# Reshaping a nanobody against ferredoxin:thioredoxin reductase

The target is an archaeal ferredoxin:thioredoxin reductase, from an enzyme family that relays electrons to thioredoxin. The site spans helices and loops, mixing charged side chains with nonpolar surface and exposed backbone.

Target sequence: MEEGKNFNENEVLKTFEDFTKSKDFTLNTDKERIELIVQGVLEHEEQYGLKYCPCRMTSGNFDEDLSLICPCNFKIQNNWKEIGECWCSLFIKRKE

The binder is a nanobody of 112 residues, which starts as: EVQLVESGGGLVQAGGSLRLSCVASGIFLRYAYMAWYRQPPGNERDWVATIDHRSIRYADSVKGRFTVSRDNAKNTLYLQMNSLEPEDTATYYCWDRFDNIWGQGTLVTVSS

Predicted structure:
């Protein structure tokens, strides 16, 4: 049996870090927030089968819930437009 | 769809207690940044307390008398109000920072 919890969390974190490369957004600097969201994504994957956003309840309809897979299309969210953060405050707009 | 519904308001004598509830749907409160605000009659909305993943913080006027808690299984945020004063009379609202969503409010009237 692997030390799967820490390994899986590190793999997800690495993926999120890579996702922000060369983009106008980055990960939040609040490490406790990042850890909470990474854990939530993995708990949702274990419970529901996909890495659903922990900040939204799934509807139970597979096609509708595809939009909740993290990373989501957060740039179209009102939260992104208004304060420069995704719903989970995982990704934040780079200051320029 | 994100919704917040407050309840538990009413008429209470000074020195008494009330517990307010805010039931959330569409989000999981475990991950939320939530606050309680209140609006006294004829006045602006005042901050009461905040709860997020790091801490719970209170306005000085309520510190020691009010306690915020949440029940993640029921997806409900609570405001326990003790030693109530007439100045606590207000409509109380819960607020979801990340979605900028307010509940409809619940009225608390404290009589002397």
């Amino acid at each position: 049996m692997e030390e799967g919890k820490n390994f899986n969390e590190n793999e997800v974190l690495k993926t999120f870090e890579d996702f922000t490369k060369s983009k106008d957004f980055t990960l939040n600097t609040d490490k406790e927030r990042i850890e909470l969201i990474v854990q939530g994504v993995l708990e949702h994957e274990e419970q529901y089968g996909l890495k659903y956003c922990p900040c939204r309840m799934t509807s139970g309809n597979f096609d509708e819930d595809l939009s909740l897979i993290c990373p989501c299309n957060f740039k179209i969210q009102n939260n992104w437009k208004e304060i420069g953060e995704c719903w989970c405050s995982l990704f934040i707009k780079r200051k320029e | 769809e994100v919704q917040l519904v407050e309840s538990g308001g009413g008429l209470v004598q000074a020195g008494g207690s009330l517990r307010l509830s805010c039931v959330a749907s569409g989000i999981f409160l475990r991950y939320a940044y939530m606050a309680w605000y209140r609006q006294p009659p004829g006045n602006e909305r005042d901050w009461v307390a905040t709860i997020d993943h790091r801490s719970i913080r209170y306005a000085d006027s309520v510190k020691g008398r009010f306690t915020v808690s949440r029940d993640n299984a029921k997806n409900t945020l609570y405001l326990q109000m003790n030693s109530l004063e007439p100045e606590d009379t207000a409509t109380y609202y819960c607020w979801d920072r990340f979605d900028n969503i307010w509940g409809q409010g619940t009225l608390v009237t404290v009589s002397s």

None of these binders has been made or tested, so all structures and binding effects are predictions. Numbering is sequential along each chain, with no antibody scheme. Each variant is built from and compared with the best design so far, called the parent sequence.

## 1. Positions 26 and 31

The first variant puts lysine in place of Gly26 and threonine in place of Tyr31, both in the binder's first binding loop, CDR1. Gly26 makes a backbone hydrogen bond with target Met57. Tyr31 makes one with target Arg33 and lies against the target's Leu36, Gly40 and Pro54.

The pair is predicted to bind better and becomes the parent sequence. Both backbone bonds survive. Thr31 trades target Gly40 for Cys55 and hydrogen-bonds to the Pro54 backbone, while binder Phe28 reaches target Pro54 and Cys55, and binder Phe98 reaches target Trp87. Threonine's small, polar side chain may let the loop settle closer, though neither replacement is tried alone.

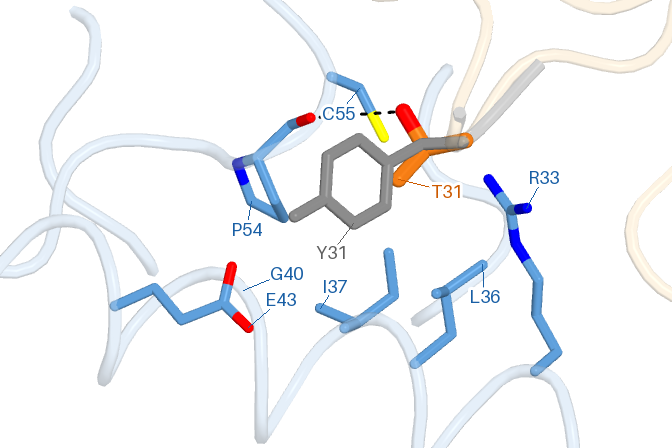
Threonine (orange) in place of Tyr31 (gray), with target residues including Arg33, Leu36 and Pro54 in blue. In every panel, a dashed line is a polar contact in that particular model; the text follows the consensus of the predictions, so the two can differ.

## 2. Positions 27 and 98

Next come glutamate in place of Ile27, which touches target Arg56, and leucine in place of Phe98, a CDR3 residue that contacts target Arg33, Asn79, Trp87 and Ser89.

Predicted association is strongly disfavored relative to the parent sequence. The binder cannot be placed reliably, so no contacts are available to explain the loss.

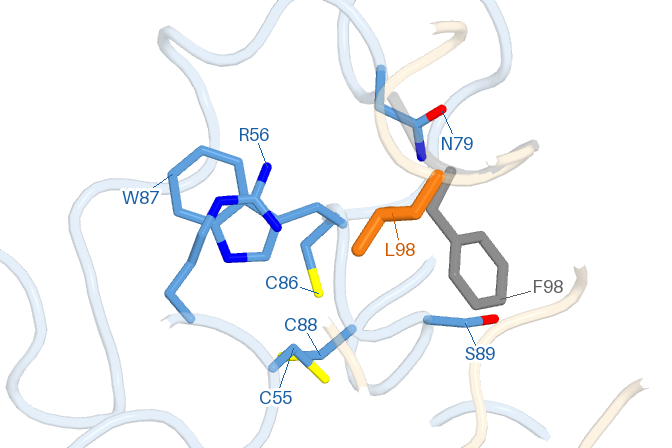
Leucine in place of Phe98, overlaid on the parent pose near target Asn79, Trp87 and Ser89.

## 3. Positions 54 and 97

This variant has glutamine in place of Arg54 and serine in place of Arg97. Both arginines form salt bridges, the first from CDR2 to target Asp30 and Glu32, the second from CDR3 to target Glu85.

The modelled interaction is severely undermined, and its geometry becomes uncertain. Neutral side chains probably serve these acidic patches poorly, although the two losses cannot be separated.

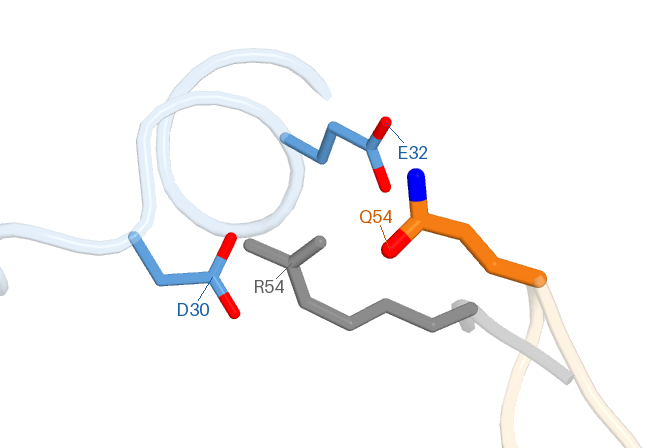
Glutamine in place of Arg54, overlaid on the parent pose beside target Asp30 and Glu32.

## 4. Position 31

Aspartate goes in place of Thr31, which sits against target Leu36, Pro54 and Cys55 and bonds to the Pro54 backbone.

The nanobody becomes a far weaker binder in the prediction, with no dependable placement. A carboxylate cannot donate a hydrogen bond as threonine does, and burying its charge here is probably costly.

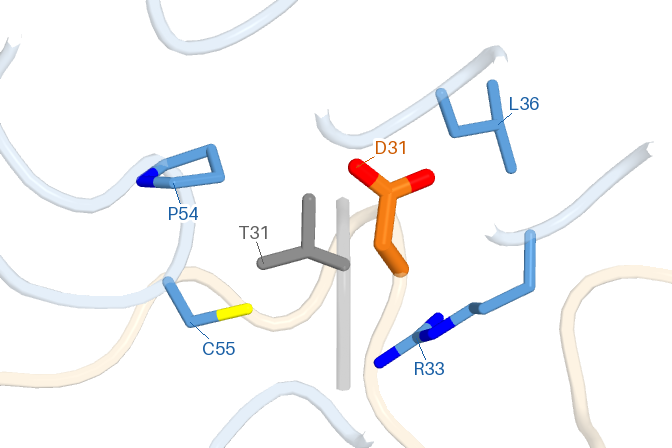
Aspartate in place of Thr31, with target Arg33, Leu36, Pro54 and Cys55.

## 5. Position 99

Here the binder has isoleucine in place of Asp99, the CDR3 residue that forms a salt bridge with target Arg56.

It is expected to hold on far more loosely than the parent sequence, and its position is unresolved. Isoleucine cannot pair with arginine, but its branched bulk could matter as much as the missing charge.

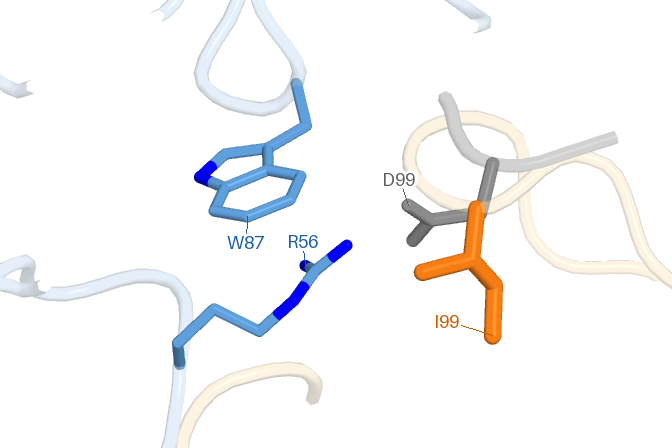
Isoleucine in place of Asp99, overlaid on the parent pose near target Arg56 and Trp87.

## 6. Positions 28 and 99

Lysine in place of Phe28 accompanies tyrosine in place of Asp99. The phenylalanine rests on target His44 and the stretch from Pro54 to Met57, while the aspartate pairs with target Arg56.

Computed binding is much worse, and no trustworthy complex emerges. Exchanging a well-packed ring for a charge could be responsible, as could enlarging binder position 99.

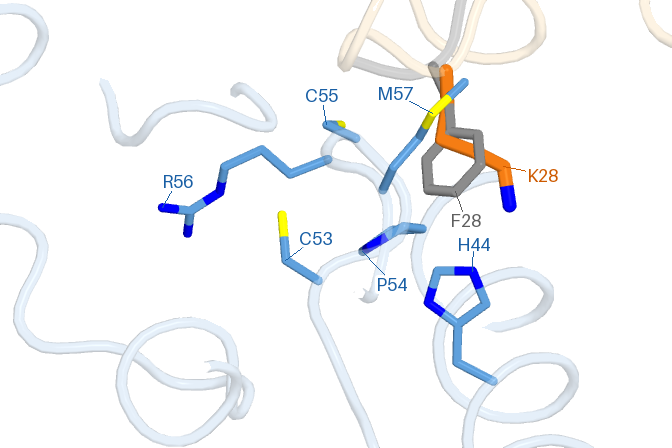
Lysine in place of Phe28, with target His44 and Cys53 through Met57.

## 7. Position 27

The sole replacement is serine in place of Ile27, whose side chain leans on target Arg56.

Association is predicted to be heavily disfavored, with no clear binding arrangement. Serine is small and polar, so the result suggests that nonpolar bulk here supports either the interface or the shape of CDR1.

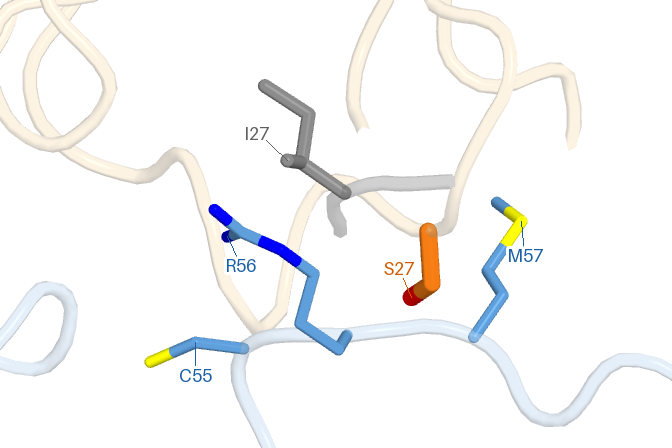
Serine in place of Ile27, overlaid on the parent pose near target Cys55, Arg56 and Met57.

## 8. Positions 54 and 100

This variant carries tyrosine in place of Arg54, the partner of target Asp30 and Glu32, and glutamate in place of Asn100, which only grazes target Glu82.

The computed interaction is badly undermined, leaving the binder's placement in doubt. Both replacements make the binder more negative near acidic target residues, a plausible cause.

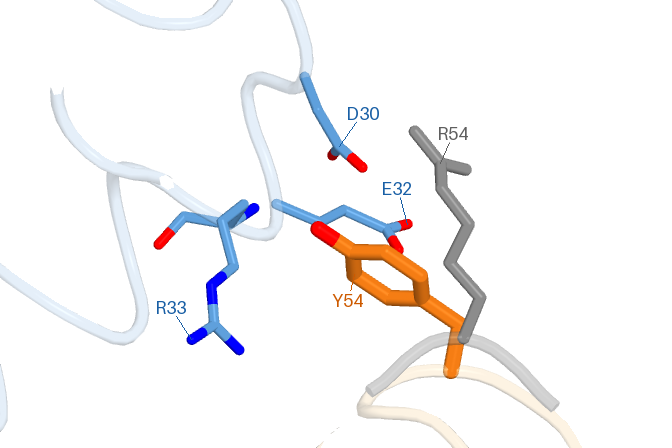
Tyrosine in place of Arg54, overlaid on the parent pose near target Asp30, Glu32 and Arg33.

## 9. Positions 28 and 99

Now tyrosine stands in place of Phe28, and glycine in place of Asp99. The old ring covers target His44 and Pro54 through Met57, and the aspartate bridges to target Arg56.

The nanobody becomes a tighter predicted binder, and both replacements are carried forward. Tyr28 keeps the ring's contacts and adds a backbone-to-backbone hydrogen bond with target Cys55. Gly99 gives up the salt bridge, while binder Val2 and Ile27 now meet target Trp87, with Ile27 leaving target Arg56. Glycine may make room for that packing, but either replacement could supply the gain.

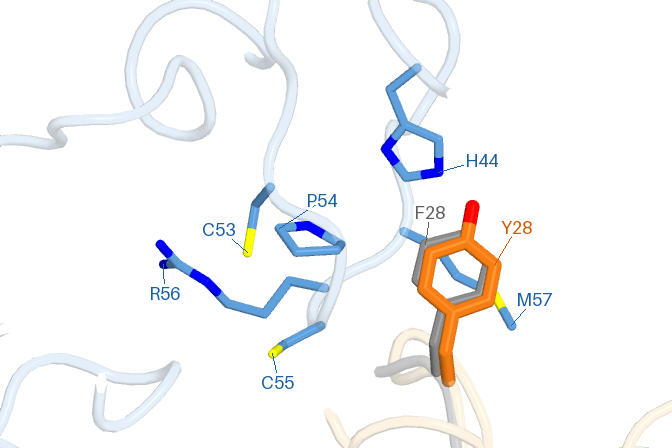
Tyrosine in place of Phe28, with target His44 and Cys53 through Met57.

## 10. Positions 27 and 100

Leucine in place of Ile27 comes with tyrosine in place of Asn100. In the parent sequence, Ile27 touches target Trp87 and Asn100 hydrogen-bonds to target Glu82.

The modelled binder holds on more loosely. Tyr100 lies against target Asn79, Glu82 and Ile83, and binder Asp96 gains a salt bridge with target Arg56. Binder Leu27 and Val2, however, shift from target Trp87 to Arg56. The added contacts apparently do not repay those lost.

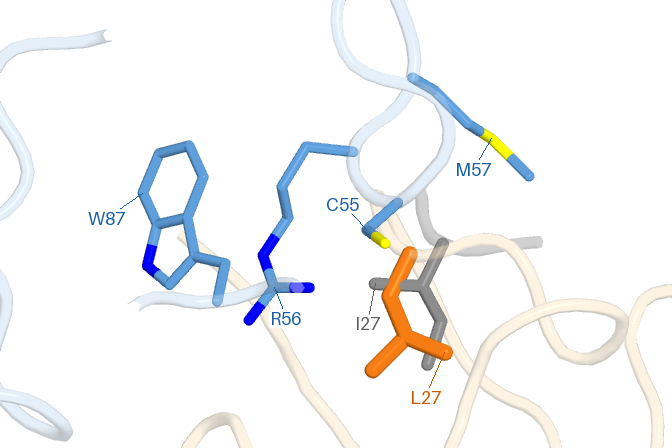
Leucine in place of Ile27, with target Cys55, Arg56, Met57 and Trp87.

## 11. Position 28

Isoleucine goes in place of Tyr28, which spans target His44 and the loop from Pro54 to Met57.

Predicted binding is far worse. Ile28 retains the loop contacts and backbone bond but misses target His44, and binder Val2 and Ile27 lose target Trp87. A ring's reach probably helps seat this whole region.

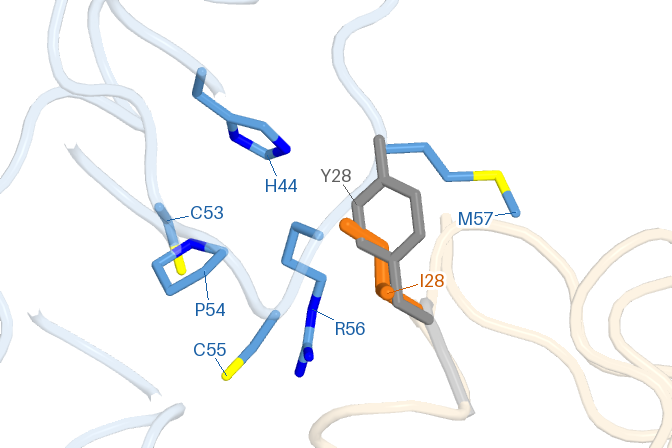
Isoleucine in place of Tyr28, with target His44 and Cys53 through Met57.

## 12. Position 98

This variant has isoleucine in place of Phe98, whose ring contacts target Arg33, Trp87 and Ser89.

Computed association is strongly favored, making this the new parent sequence. Ile98 nestles against target Asn79 and Trp87. Meanwhile binder Tyr33 takes up contact with target Arg33 and Ser89, hydrogen-bonding to the arginine. The smaller side chain seems to preserve nonpolar packing while admitting a neighbor.

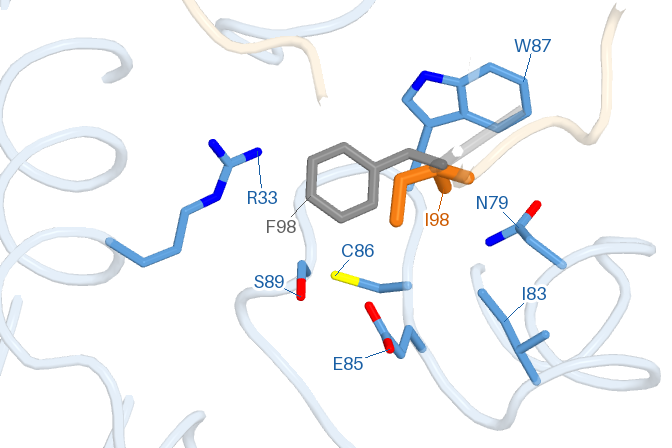
Isoleucine in place of Phe98, with target residues including Arg33, Asn79, Trp87 and Ser89.

## 13. Position 99

Next is tryptophan in place of Gly99, which just brushes target Trp87.

The predicted interaction is greatly undermined. Trp99 contacts target Arg56 and Trp87, but binder Val2 and Ile27 lose Trp87, and binder Ile98 loses target Asn79. The large ring appears to displace more useful packing than it supplies.

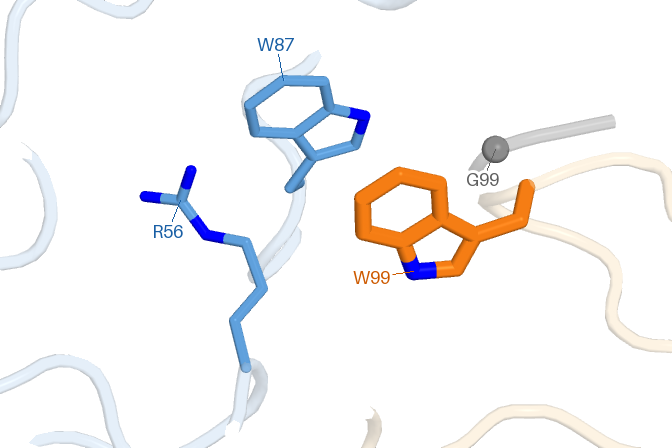
Tryptophan in place of Gly99, with target Arg56 and Trp87.

## 14. Positions 28 and 31

Phenylalanine in place of Tyr28 and tyrosine in place of Thr31 restore two starting residues. Tyr28 and Thr31 each hydrogen-bond to the target backbone, at Cys55 and Pro54 respectively.

The result is a weaker binder in the model. Both bonds disappear, and although Tyr31 reaches target Gly40, Phe28 keeps only target Arg56 and Met57. A ring at position 31 may hold the neighboring ring away from the target.

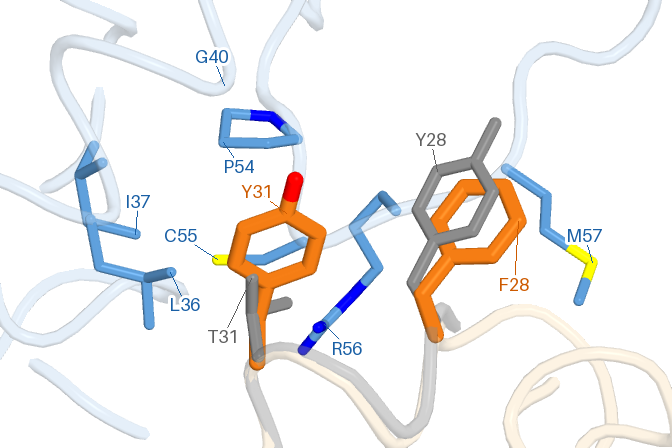
Tyrosine in place of Thr31 and phenylalanine in place of Tyr28, near target Leu36, Gly40 and Pro54 through Met57.

## 15. Positions 33 and 99

The binder receives glutamate in place of Tyr33, which engages target Arg33 and Ser89, and aspartate in place of Gly99, at the edge of target Trp87.

Its expected grip is looser than that of the parent sequence. Glu33 hardly reaches target Arg33 despite their opposite charges. Asp99 regains its bridge to target Arg56, but binder Val2 and Ile27 leave target Trp87. Charge pairing seems a poor trade for the lost packing.

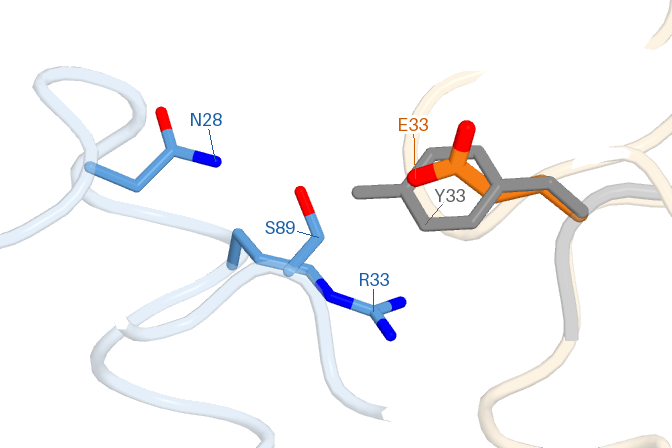
Glutamate in place of Tyr33, with target Asn28, Arg33 and Ser89.

## 16. Positions 31 and 53

Phenylalanine in place of Thr31 joins glutamate in place of His53. Thr31 bonds to the target's Pro54 backbone, while His53, in CDR2, hydrogen-bonds to target Asp30 and touches Glu32, Arg33 and Leu36.

Modelled binding is worse. Phe31 lacks threonine's bond, and binder Tyr28 loses packing against target Pro54 and Cys55. Glu53 forms a salt bridge with target Arg33 but sits near the target's negative Asp30. Crowding and repulsion may both contribute.

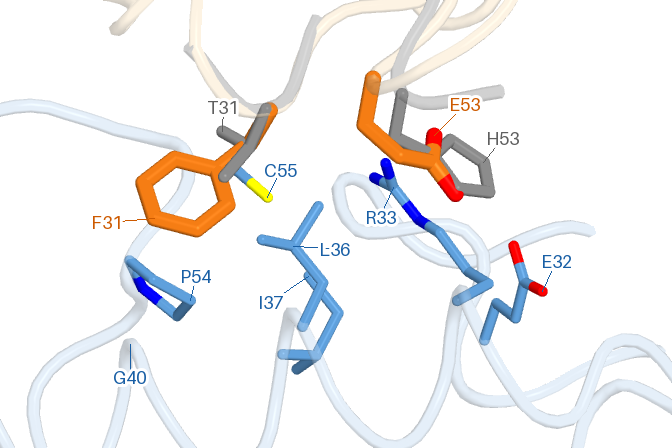
Phenylalanine in place of Thr31 and glutamate in place of His53, near target Glu32, Arg33, Leu36 and Pro54.

## 17. Position 99

Arginine goes in place of Gly99, which makes only glancing contact with target Trp87.

Predicted association is disfavored relative to the parent sequence. Yet Arg99 lies against target Trp87 and bonds to its backbone, and binder Ile98 gains target Glu85. These contacts do not explain the decline, though the loop may need glycine's flexibility.

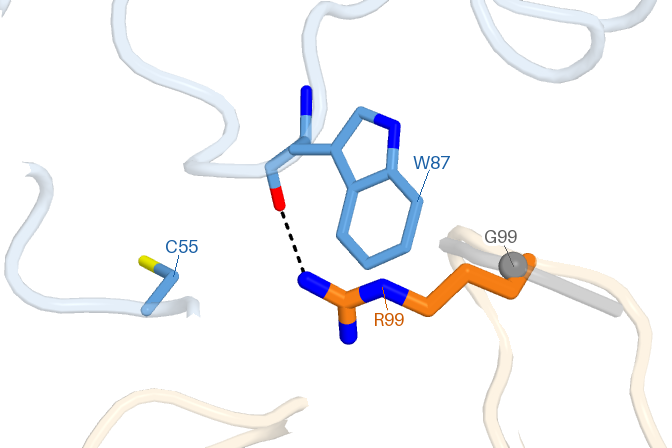
Arginine in place of Gly99, with target Cys55 and Trp87.

## 18. Positions 27 and 28

This variant puts arginine in place of both Ile27, which touches target Trp87, and Tyr28, which covers target His44 and Pro54 through Met57.

The computed interaction is sharply undermined, and the binder sits differently. Arg28 pairs with target Glu85, while Arg27 lands near the positive target Arg33, which loses its hydrogen bond with binder Tyr33. The two charges seem unable to replace the original packing.

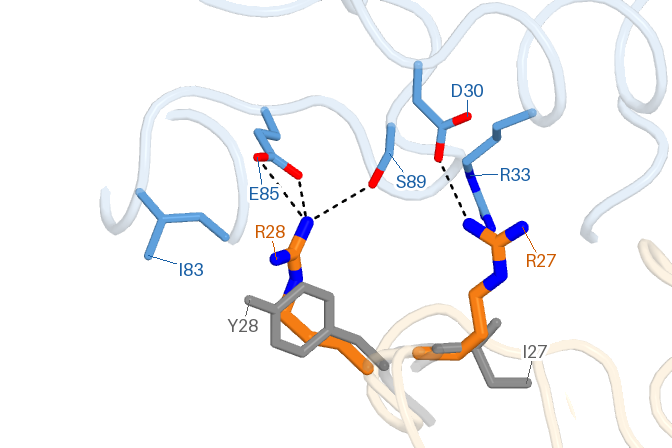
Arginine in place of Ile27 and Tyr28, with the parent overlaid on the new pose near target Asp30, Arg33 and Glu85.

## 19. Positions 28 and 31

Aspartate in place of Tyr28 is paired with leucine in place of Thr31. The tyrosine covers target His44 and Pro54 through Met57, and the threonine bonds to the target's Pro54 backbone.

The nanobody becomes a much weaker predicted binder. Asp28 retains only target Cys55, Leu31 packs without threonine's hydrogen bond, and binder Ile27 loses target Trp87. Losing the ring and the hydroxyl may each play a part.

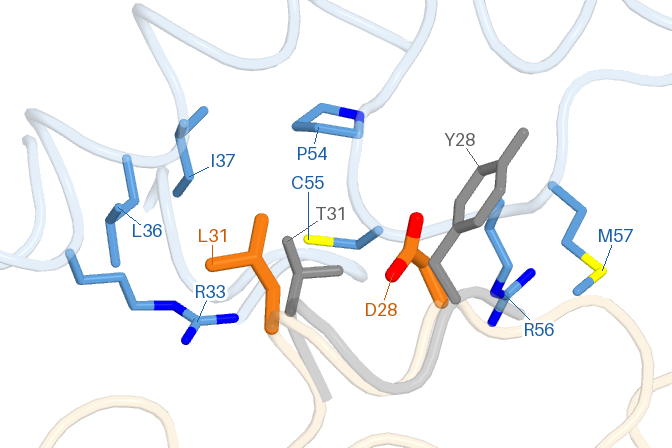
Aspartate in place of Tyr28 and leucine in place of Thr31, near target Arg33, Leu36 and Pro54 through Met57.

## What this target wants

The best design overall is variant 12: EVQLVESGGGLVQAGGSLRLSCVASKIYLRTAYMAWYRQPPGNERDWVATIDHRSIRYADSVKGRFTVSRDNAKNTLYLQMNSLEPEDTATYYCWDRIGNIWGQGTLVTVSS

It carries Lys26, Tyr28, Thr31, Ile98 and Gly99, has a confidently modelled interface, and is predicted to bind far better than the start.

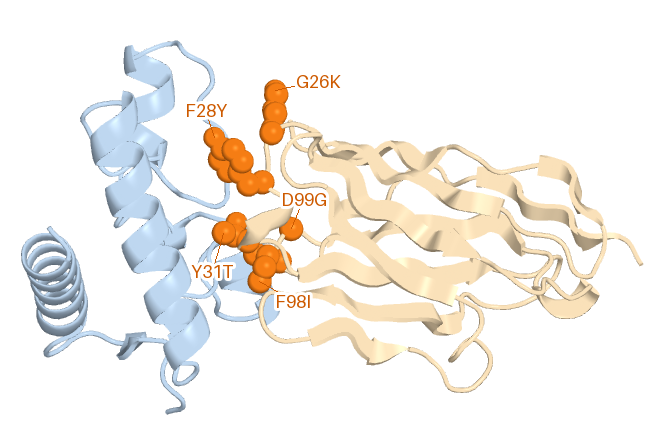
The final complex, with the target pale blue, the binder pale orange and side chains that differ from the start as orange spheres.

In CDR1, the predictions favor an aromatic ring at 28, best seen as tyrosine, spanning target His44 and Pro54 through Met57. Beside it they favor isoleucine at 27, a small hydrogen-bond donor at 31, and tyrosine at 33 against target Arg33. Position 26 binds through its backbone, and lysine's own contribution is unknown.

In CDR3, they favor isoleucine over phenylalanine at 98, and glycine at 99, which appears to leave target Trp87 accessible to binder Val2 and Ile27. The best design also keeps binder Arg30, His53, Arg54 and Arg97 facing the target's acidic residues, though none is varied alone.

The predictions argue against charges at 27, 28 and 31, bulk at 31 and 99, and removing positive charge opposite the acidic patches, with some of that evidence coming only from paired replacements. Above all, they favor side chains that fit without costing their neighbors contact with the target.